Antibody variants against transcription elongation factor Spt4

The target was transcription elongation factor Spt4 from Thermoproteota: MGRRVKVPPFKACRRCKSLVPREATRCSVCGSTDLTEDWEGVVIILDPEKSLIAKKLEITRPGRYALKVR

We started from this antibody Fv, numbered sequentially along each chain: VH: QVQLQESGPGLVKPSQTLSLTCSFSGFSLTRKLMAVGWIRQPSGKGLEWLAHIDYDDDKFYNPSLKSRLTISKDTSKNQVSLKITSVTAADTAVYFCARVDLQGKYIDSWGQGTLVTVSS VL: DIQMTQSTSSLSASVGDRVTITCRASQSIDSDLNWYQQKPGKAVKLLIYWASRLRSGVPSRFSGSGSGTDYTLTISSLQQEDFATYFCQQMNYGLITFGQGTKLEIK

Structure prediction before any mutation:
Amino acid sequence: MGRRVKVPPFKACRRCKSLVPREATRCSVCGSTDLTEDWEGVVIILDPEKSLIAKKLEITRPGRYALKVR
Amino acid sequence: QVQLQESGPGLVKPSQTLSLTCSFSGFSLTRKLMAVGWIRQPSGKGLEWLAHIDYDDDKFYNPSLKSRLTISKDTSKNQVSLKITSVTAADTAVYFCARVDLQGKYIDSWGQGTLVTVSS
Amino acid sequence: DIQMTQSTSSLSASVGDRVTITCRASQSIDSDLNWYQQKPGKAVKLLIYWASRLRSGVPSRFSGSGSGTDYTLTISSLQQEDFATYFCQQMNYGLITFGQGTKLEIK
Repeated sequence: MGRRVKVPPFKACRRCKSLVPREATRCSVCGSTDLTEDWEGVVIILDPEKSLIAKKLEITRPGRYALKVR
Repeated sequence: QVQLQESGPGLVKPSQTLSLTCSFSGFSLTRKLMAVGWIRQPSGKGLEWLAHIDYDDDKFYNPSLKSRLTISKDTSKNQVSLKITSVTAADTAVYFCARVDLQGKYIDSWGQGTLVTVSS
Repeated sequence: DIQMTQSTSSLSASVGDRVTITCRASQSIDSDLNWYQQKPGKAVKLLIYWASRLRSGVPSRFSGSGSGTDYTLTISSLQQEDFATYFCQQMNYGLITFGQGTKLEIK
């Protein structure tokens, strides 16, 4: 069974990895215009001060982030 | 412990360039989306943001003042500098250095401030 | 540009009072509203970030609330050390704007 390629519902910021709406022209977190659909994986950070993965990724704000951004 | 210390001339004559230096310790400007910048406060008045510069050398300026401002950094010395050209009496203020979290969208540390007076 | 308005420039209050300071944004902000305390001779201090998150080391009598355009800072039982000037602040695309400040004075 073939699977059609879908346009991702989000873009990822190459600067801060935040996931933003597809129609966005700038990252709502860091202000960068360097947005891509070429990203993979989702991390949800609820409390960055208590999250080991947030500390490892140097994330200081709650939100949805791409694990990898190309 | 994070510390930021402002250094400036104290007194500047009108039409000259005001130069400020922030020396900071307890961190280095090595984390993405961390910035150091400048806020000023004229006597008895509110806070006015001027500029900040981040790790990637991206610069952000108050649009109403942008033509007069130049921010720069020296990462090896843990210093950030601001120049304000063509000063007038309206530029008399206490100038604060501050560390800005561009991801968190808040200012997490401030210096004590340094007074600069523009007077002939 | 997003403008921040603190409509009250000064308040008089007594120790033990409940105090509320307001801040309004000219357009909706995503609860990215921060509160700072300024006292003469001391460094400015971040109290509350993201509208309601209390910074570590800030007394629990401080609280923040609001969303959209309207935000408040509340001190539930005013202490002597709380007499200061309070500023709200937002950041949009890396650009920072402060409210005009509200000076809290001893009655």

All structures and all shifts in binding were predicted by computation, and none was checked by measurement.

1. The first round changed heavy-chain leucine 33 to tyrosine and light-chain aspartate 32 to tyrosine. In the starting design, our first reference, the leucine lay against target Arg15, Cys16 and Cys30, and the aspartate formed a salt bridge with target Arg61. Adding these mutations was predicted to make binding far weaker, and both were dropped. The variant could not be placed reliably on the target, so its contacts offered no explanation.

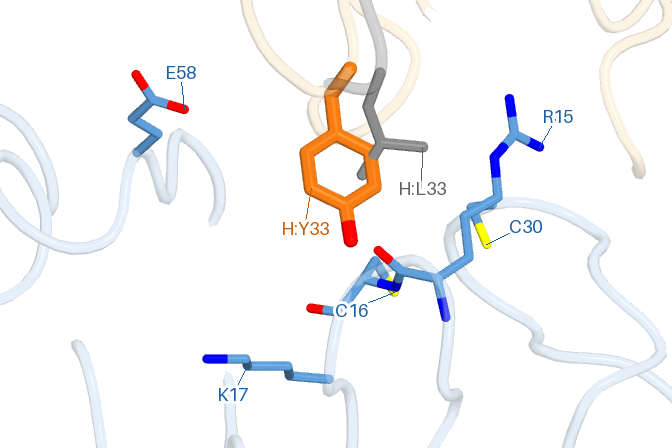
Heavy-chain leucine 33 to tyrosine, overlaid on the reference pose, with the old side chain gray, the new one orange, and target Arg15, Cys16, Lys17, Cys30 and Glu58 blue. These views use one predicted model apiece and draw its polar contacts as dashes; some don't hold up in repeat predictions, and the text doesn't count them.

2. Next came heavy-chain aspartate 58 to asparagine and heavy-chain glycine 104 to serine. The aspartate had a salt bridge to target Arg15, while the glycine grazed target Thr60 and Arg61. This variant showed essentially no change in computed affinity, so the reference stood. Asn58 only brushed Arg15, Ser104 hydrogen-bonded to Thr60, and light-chain bonds to target Asp47 and Glu49 disappeared. Gains and losses may have cancelled.

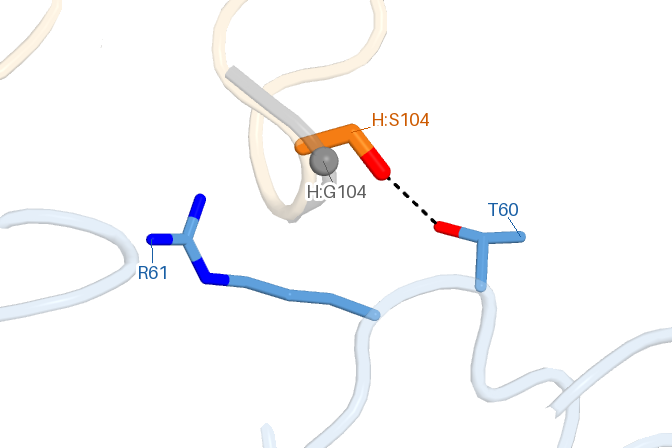
Heavy-chain glycine 104 to serine, beside target Thr60 and Arg61.

3. This round took light-chain aspartate 32 to tyrosine alone, replacing the salt-bridge partner of target Arg61. With it in place, the binder was predicted to fall far short of the reference. No trustworthy bound arrangement emerged, but this mutation sufficed for a large loss without the heavy-chain change of round 1. The likely cause was a bulky, neutral ring where the arginine favored a compact negative charge.

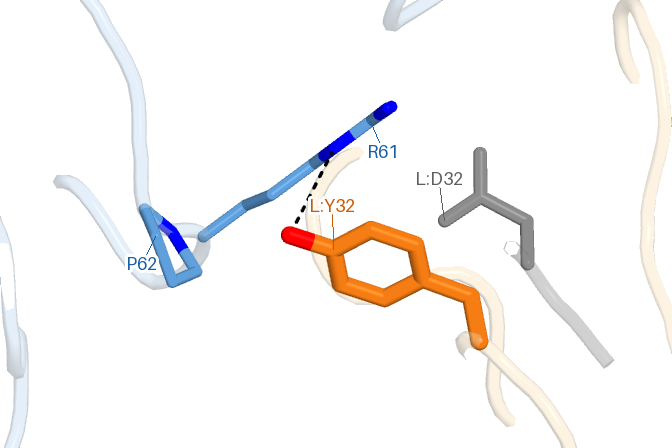
Light-chain aspartate 32 to tyrosine, beside target Arg61 and Pro62.

4. Two heavy-chain mutations followed, aspartate 54 to alanine and aspartate 58 to glutamate. Both aspartates had formed salt bridges with target Arg15. Predicted binding afterwards was stronger, and this became the reference. Ala54 scarcely reached Arg15, but the longer glutamate kept that bridge, added another to target Arg26 and hydrogen-bonded to target Thr33. Heavy-chain Phe60 and Leu102 gained packing, while some contacts went, including the hydrogen bond from heavy-chain Asp101 to target Thr60. Extra reach may have helped, though neither mutation was tested alone.

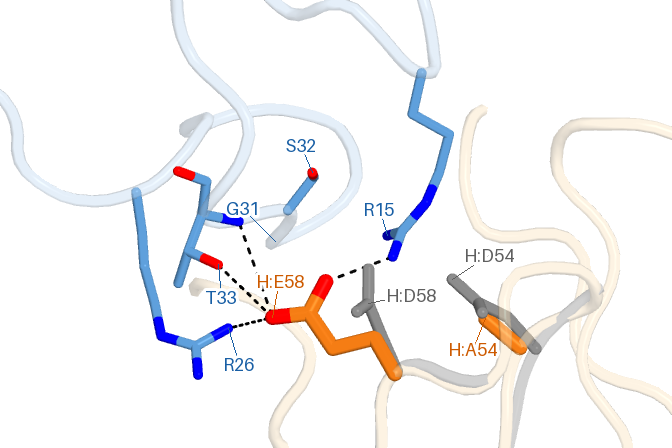
Heavy-chain aspartate 54 to alanine and aspartate 58 to glutamate, with the old binder overlaid on the new pose, near target Arg15, Arg26 and Thr33.

5. Light-chain tyrosine 93 to aspartate replaced a ring that rested on target Arg26, Cys27 and Ser28. Adding this mutation was expected to weaken binding, and it was not kept. Asp93 made no lasting contact, and heavy-chain Glu58 lost its bridge to target Arg26 and a hydrogen bond to target Thr33. Perhaps the short acid paid a price for shedding water without managing to pair with the arginine.

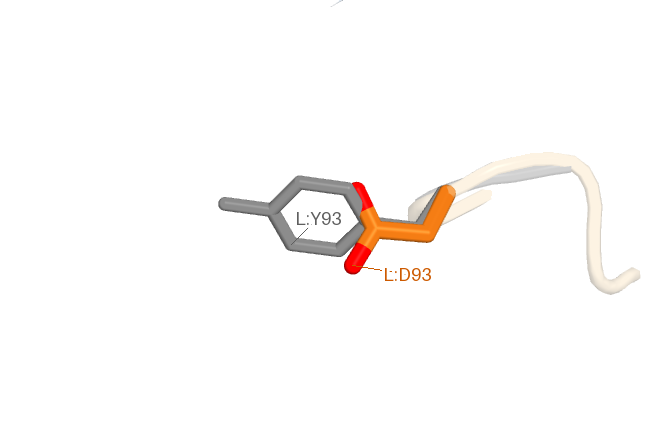
Light-chain tyrosine 93 to aspartate, with the old binder overlaid on the new pose and no target residue near enough to draw.

6. Heavy-chain glycine 104 to alanine put a methyl group where the glycine had only skimmed target Arg61. The variant showed a gain in computed affinity and became the reference. Ala104 packed against target Thr60, heavy-chain Asp101 regained its hydrogen bond there, and heavy-chain Arg31 again met target Glu58, although several contacts gained in round 4 disappeared. The methyl probably filled a small gap, and may also have steadied the loop, since alanine is less flexible than glycine.

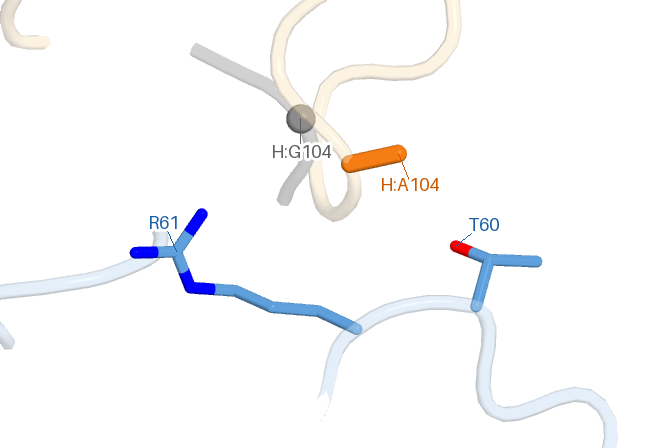
Heavy-chain glycine 104 to alanine, beside target Thr60 and Arg61.

7. Light-chain tyrosine 49 to proline altered a framework residue that leaned on target Glu49 and hydrogen-bonded to it. With proline in place, the modelled binder appeared to match the reference, which was retained. The proline had no stable target contact, and light-chain Arg53 lost its bridge to that glutamate. However, light-chain Arg55 formed one instead, and Arg53 bonded to the backbone of target Leu46, so the neighbors seem to have compensated.

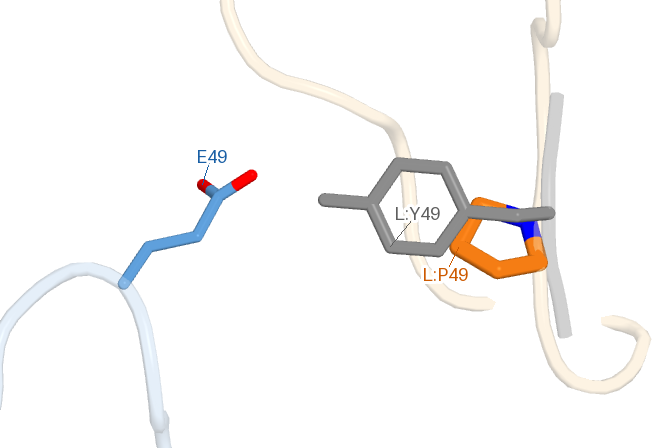
Light-chain tyrosine 49 to proline, beside target Glu49.

8. Then came heavy-chain arginine 31 to histidine. The arginine lay along target Glu58 and hydrogen-bonded to its backbone. Predicted binding after the mutation was weaker, so arginine stayed. His31 still touched the glutamate but lacked the backbone bond, and packing on target Thr60 passed from heavy-chain Asp101 and Ala104 to light-chain Trp50. A shorter, mostly neutral side chain probably suited this acidic spot less well.

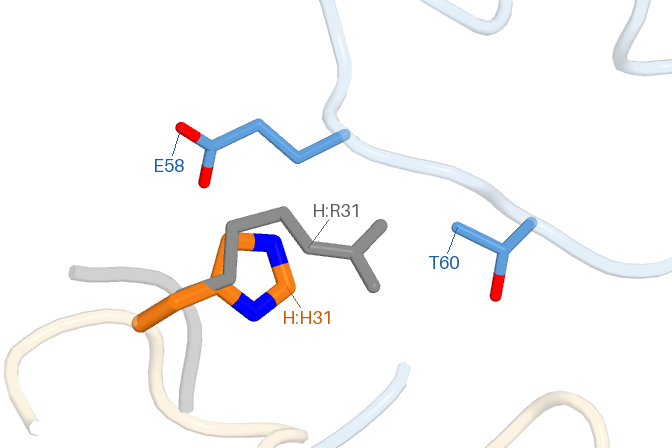
Heavy-chain arginine 31 to histidine, beside target Glu58 and Thr60.

9. Heavy-chain arginine 31 to asparagine put a small amide at that same contact with target Glu58. Adding it was predicted to loosen binding, and the reference was unchanged. Asn31 hardly reached the glutamate, and a new backbone hydrogen bond between heavy-chain Lys32 and target Arg15 apparently did not make up the difference. Lost length, lost charge or both could have been responsible.

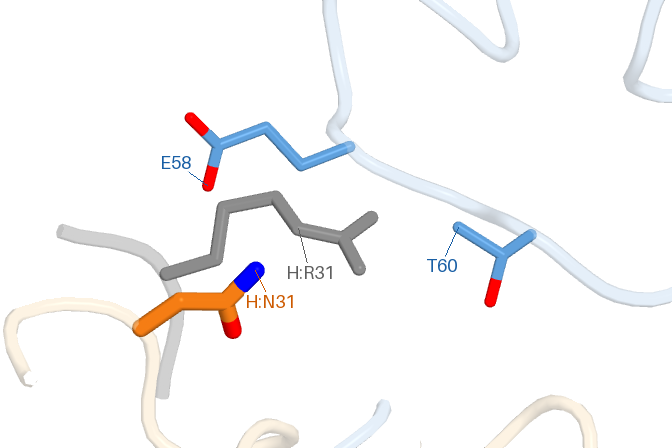
Heavy-chain arginine 31 to asparagine, beside target Glu58 and Thr60.

10. Heavy-chain arginine 31 to glutamine offered target Glu58 a longer amide in place of the arginine. This variant showed a loss in computed affinity and was set aside. Gln31 held no consistent contact, and heavy-chain Asp101 and Ala104 no longer packed against target Thr60. A fairly long polar side chain was apparently not enough, which suggested that arginine's charged tip mattered.

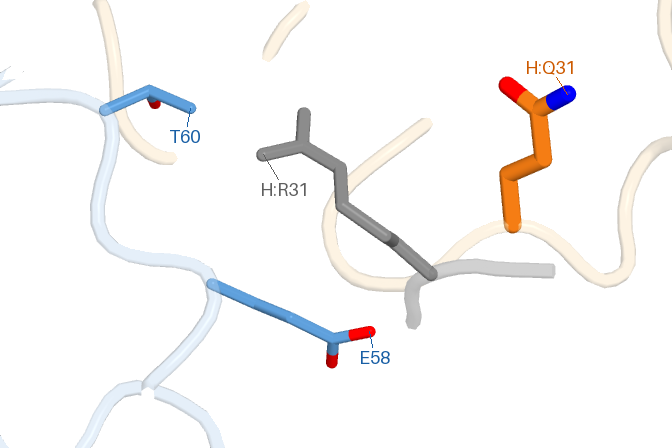
Heavy-chain arginine 31 to glutamine, beside target Glu58 and Thr60.

11. Light-chain tyrosine 93 to asparagine removed a ring that now sat against target Arg26 and Gly31. With this mutation, the binder was predicted to be about level with the reference, and tyrosine stayed. Asn93 touched both residues only lightly, while heavy-chain Lys105 gained a hydrogen bond to the backbone of target Val29. The ring thus seemed dispensable, and the loss in round 5 may have reflected aspartate's charge, though the reference differed then.

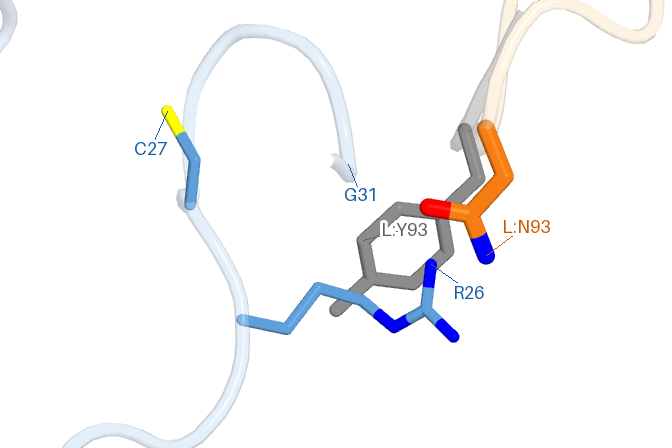
Light-chain tyrosine 93 to asparagine, beside target Arg26, Cys27 and Gly31.

12. Heavy-chain aspartate 56 to threonine replaced another salt-bridge partner of target Arg15. Modelled binding after this mutation was weaker, so the aspartate was retained. Thr56 found no steady partner, and no other contacts changed. The simplest reading was that the charge pair itself contributed, and a neutral hydroxyl could not stand in for it.

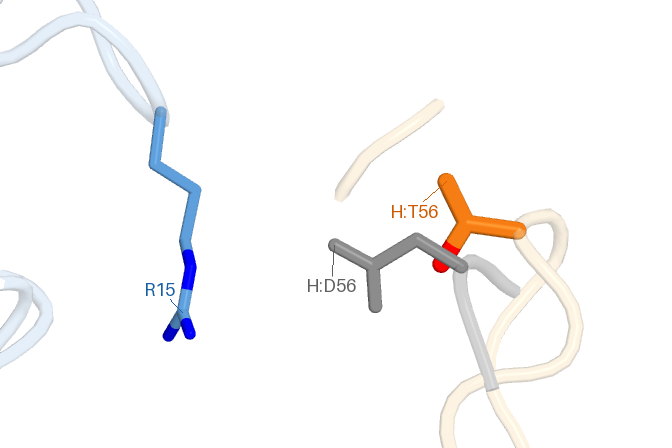
Heavy-chain aspartate 56 to threonine, beside target Arg15.

13. Heavy-chain phenylalanine 60 to aspartate exchanged a ring in glancing contact with target Arg15 for an acid. Adding it was predicted to tighten binding, and the variant became the reference. The contacts did not explain this: Asp60 had no persistent target contact, and heavy-chain Glu58 lost its salt bridge to Arg15. Longer-range attraction to this basic patch was one possibility.

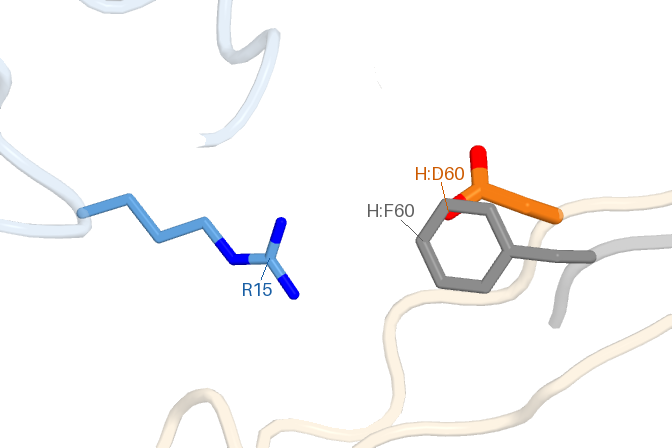
Heavy-chain phenylalanine 60 to aspartate, beside target Arg15.

14. Heavy-chain glutamine 103 to serine shortened a residue that nestled against target Val29 and Ile59 and hydrogen-bonded to both the backbone and side chain of target Thr60. The variant showed a large loss in computed affinity and was dropped. Ser103 kept only the side-chain bond, and among other shifts, heavy-chain Asp101 lost its own bond to Thr60. Serine was probably too short to span the two target loops that glutamine had touched.

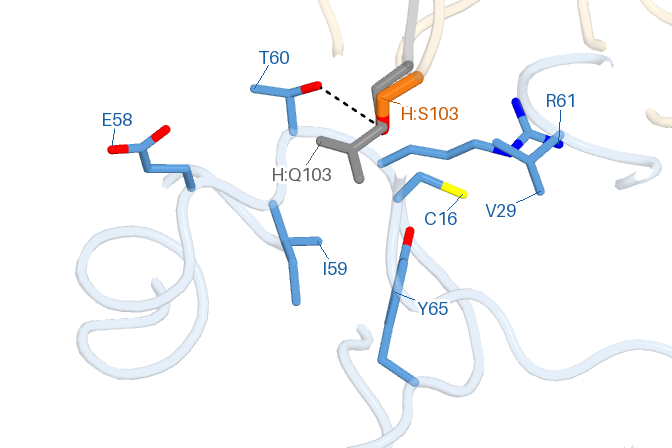
Heavy-chain glutamine 103 to serine, among target residues including Val29, Ile59 and Thr60.

15. Heavy-chain arginine 31 to histidine came up again, now in a reference where the arginine simply rested against target Glu58. With histidine in place, the binder was predicted to underperform the reference by a wide margin, and arginine stayed. His31 did hydrogen-bond to the glutamate, but heavy-chain Asp101 lost its bond to target Thr60, and heavy-chain Gln103 came away from target Ile59. The new bond seemingly could not offset the missing charge and the disturbance nearby.

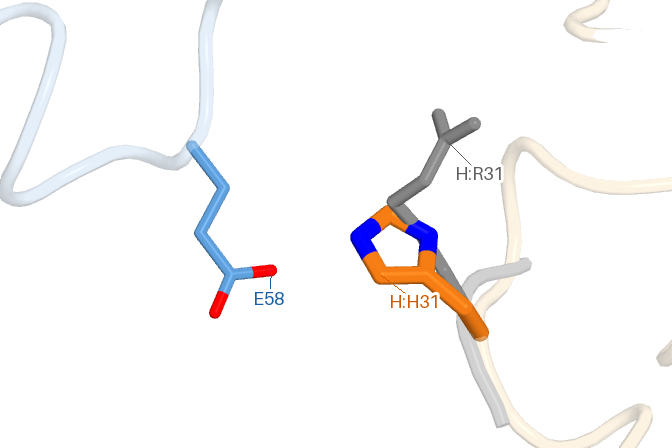
Heavy-chain arginine 31 to histidine, with the old binder overlaid on the new pose, beside target Glu58.

16. Heavy-chain alanine 104 to arginine put a long, positive side chain where a methyl had met target Thr60. Predicted binding afterwards was weaker, and alanine was kept. Arg104 still lay against Thr60, but contacts shifted around it: heavy-chain Asp101 lost its hydrogen bond there, and heavy-chain Arg31 left target Glu58. Crowding, or repulsion from nearby target Arg61, was a plausible cause.

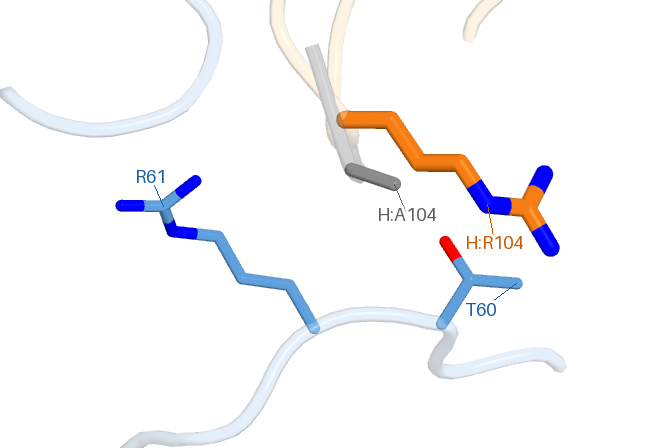
Heavy-chain alanine 104 to arginine, beside target Thr60 and Arg61.

The best-ranked design of the series was the variant from round 13: VH: QVQLQESGPGLVKPSQTLSLTCSFSGFSLTRKLMAVGWIRQPSGKGLEWLAHIAYDDEKDYNPSLKSRLTISKDTSKNQVSLKITSVTAADTAVYFCARVDLQAKYIDSWGQGTLVTVSS VL: DIQMTQSTSSLSASVGDRVTITCRASQSIDSDLNWYQQKPGKAVKLLIYWASRLRSGVPSRFSGSGSGTDYTLTISSLQQEDFATYFCQQMNYGLITFGQGTKLEIK

It carried four heavy-chain mutations: aspartate 54 to alanine, aspartate 58 to glutamate, phenylalanine 60 to aspartate and glycine 104 to alanine. It was predicted to bind far better than the start, with moderate confidence in the modelled interface.

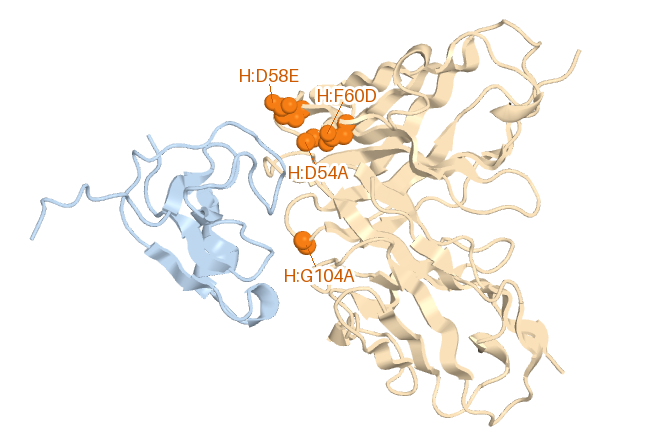
The whole final complex, with the target pale blue, the binder pale orange and the side chains that differ from the start as orange spheres.

So what did this target want from a binder? Along its loop from Glu58 to Pro62, the predictions favored a long, positive arginine at heavy-chain 31, a glutamine able to pack and hydrogen-bond at heavy-chain 103, a small alanine at heavy-chain 104, and an aspartate at light-chain 32 to pair with target Arg61. Around target Arg15 they favored acids: aspartate at heavy-chain 56 for a direct salt bridge, aspartate at heavy-chain 60 for less clear reasons, and glutamate at heavy-chain 58, which was tested only together with alanine at heavy-chain 54.

The predictions were more forgiving at light-chain 49 and 93, which tolerated proline and asparagine respectively. In the light chain, they argued against tyrosine at 32 and aspartate at 93. In the heavy chain, they argued against shorter, neutral residues at 31, losing the charge at 56, shortening 103 to serine, and a bulky positive residue at 104.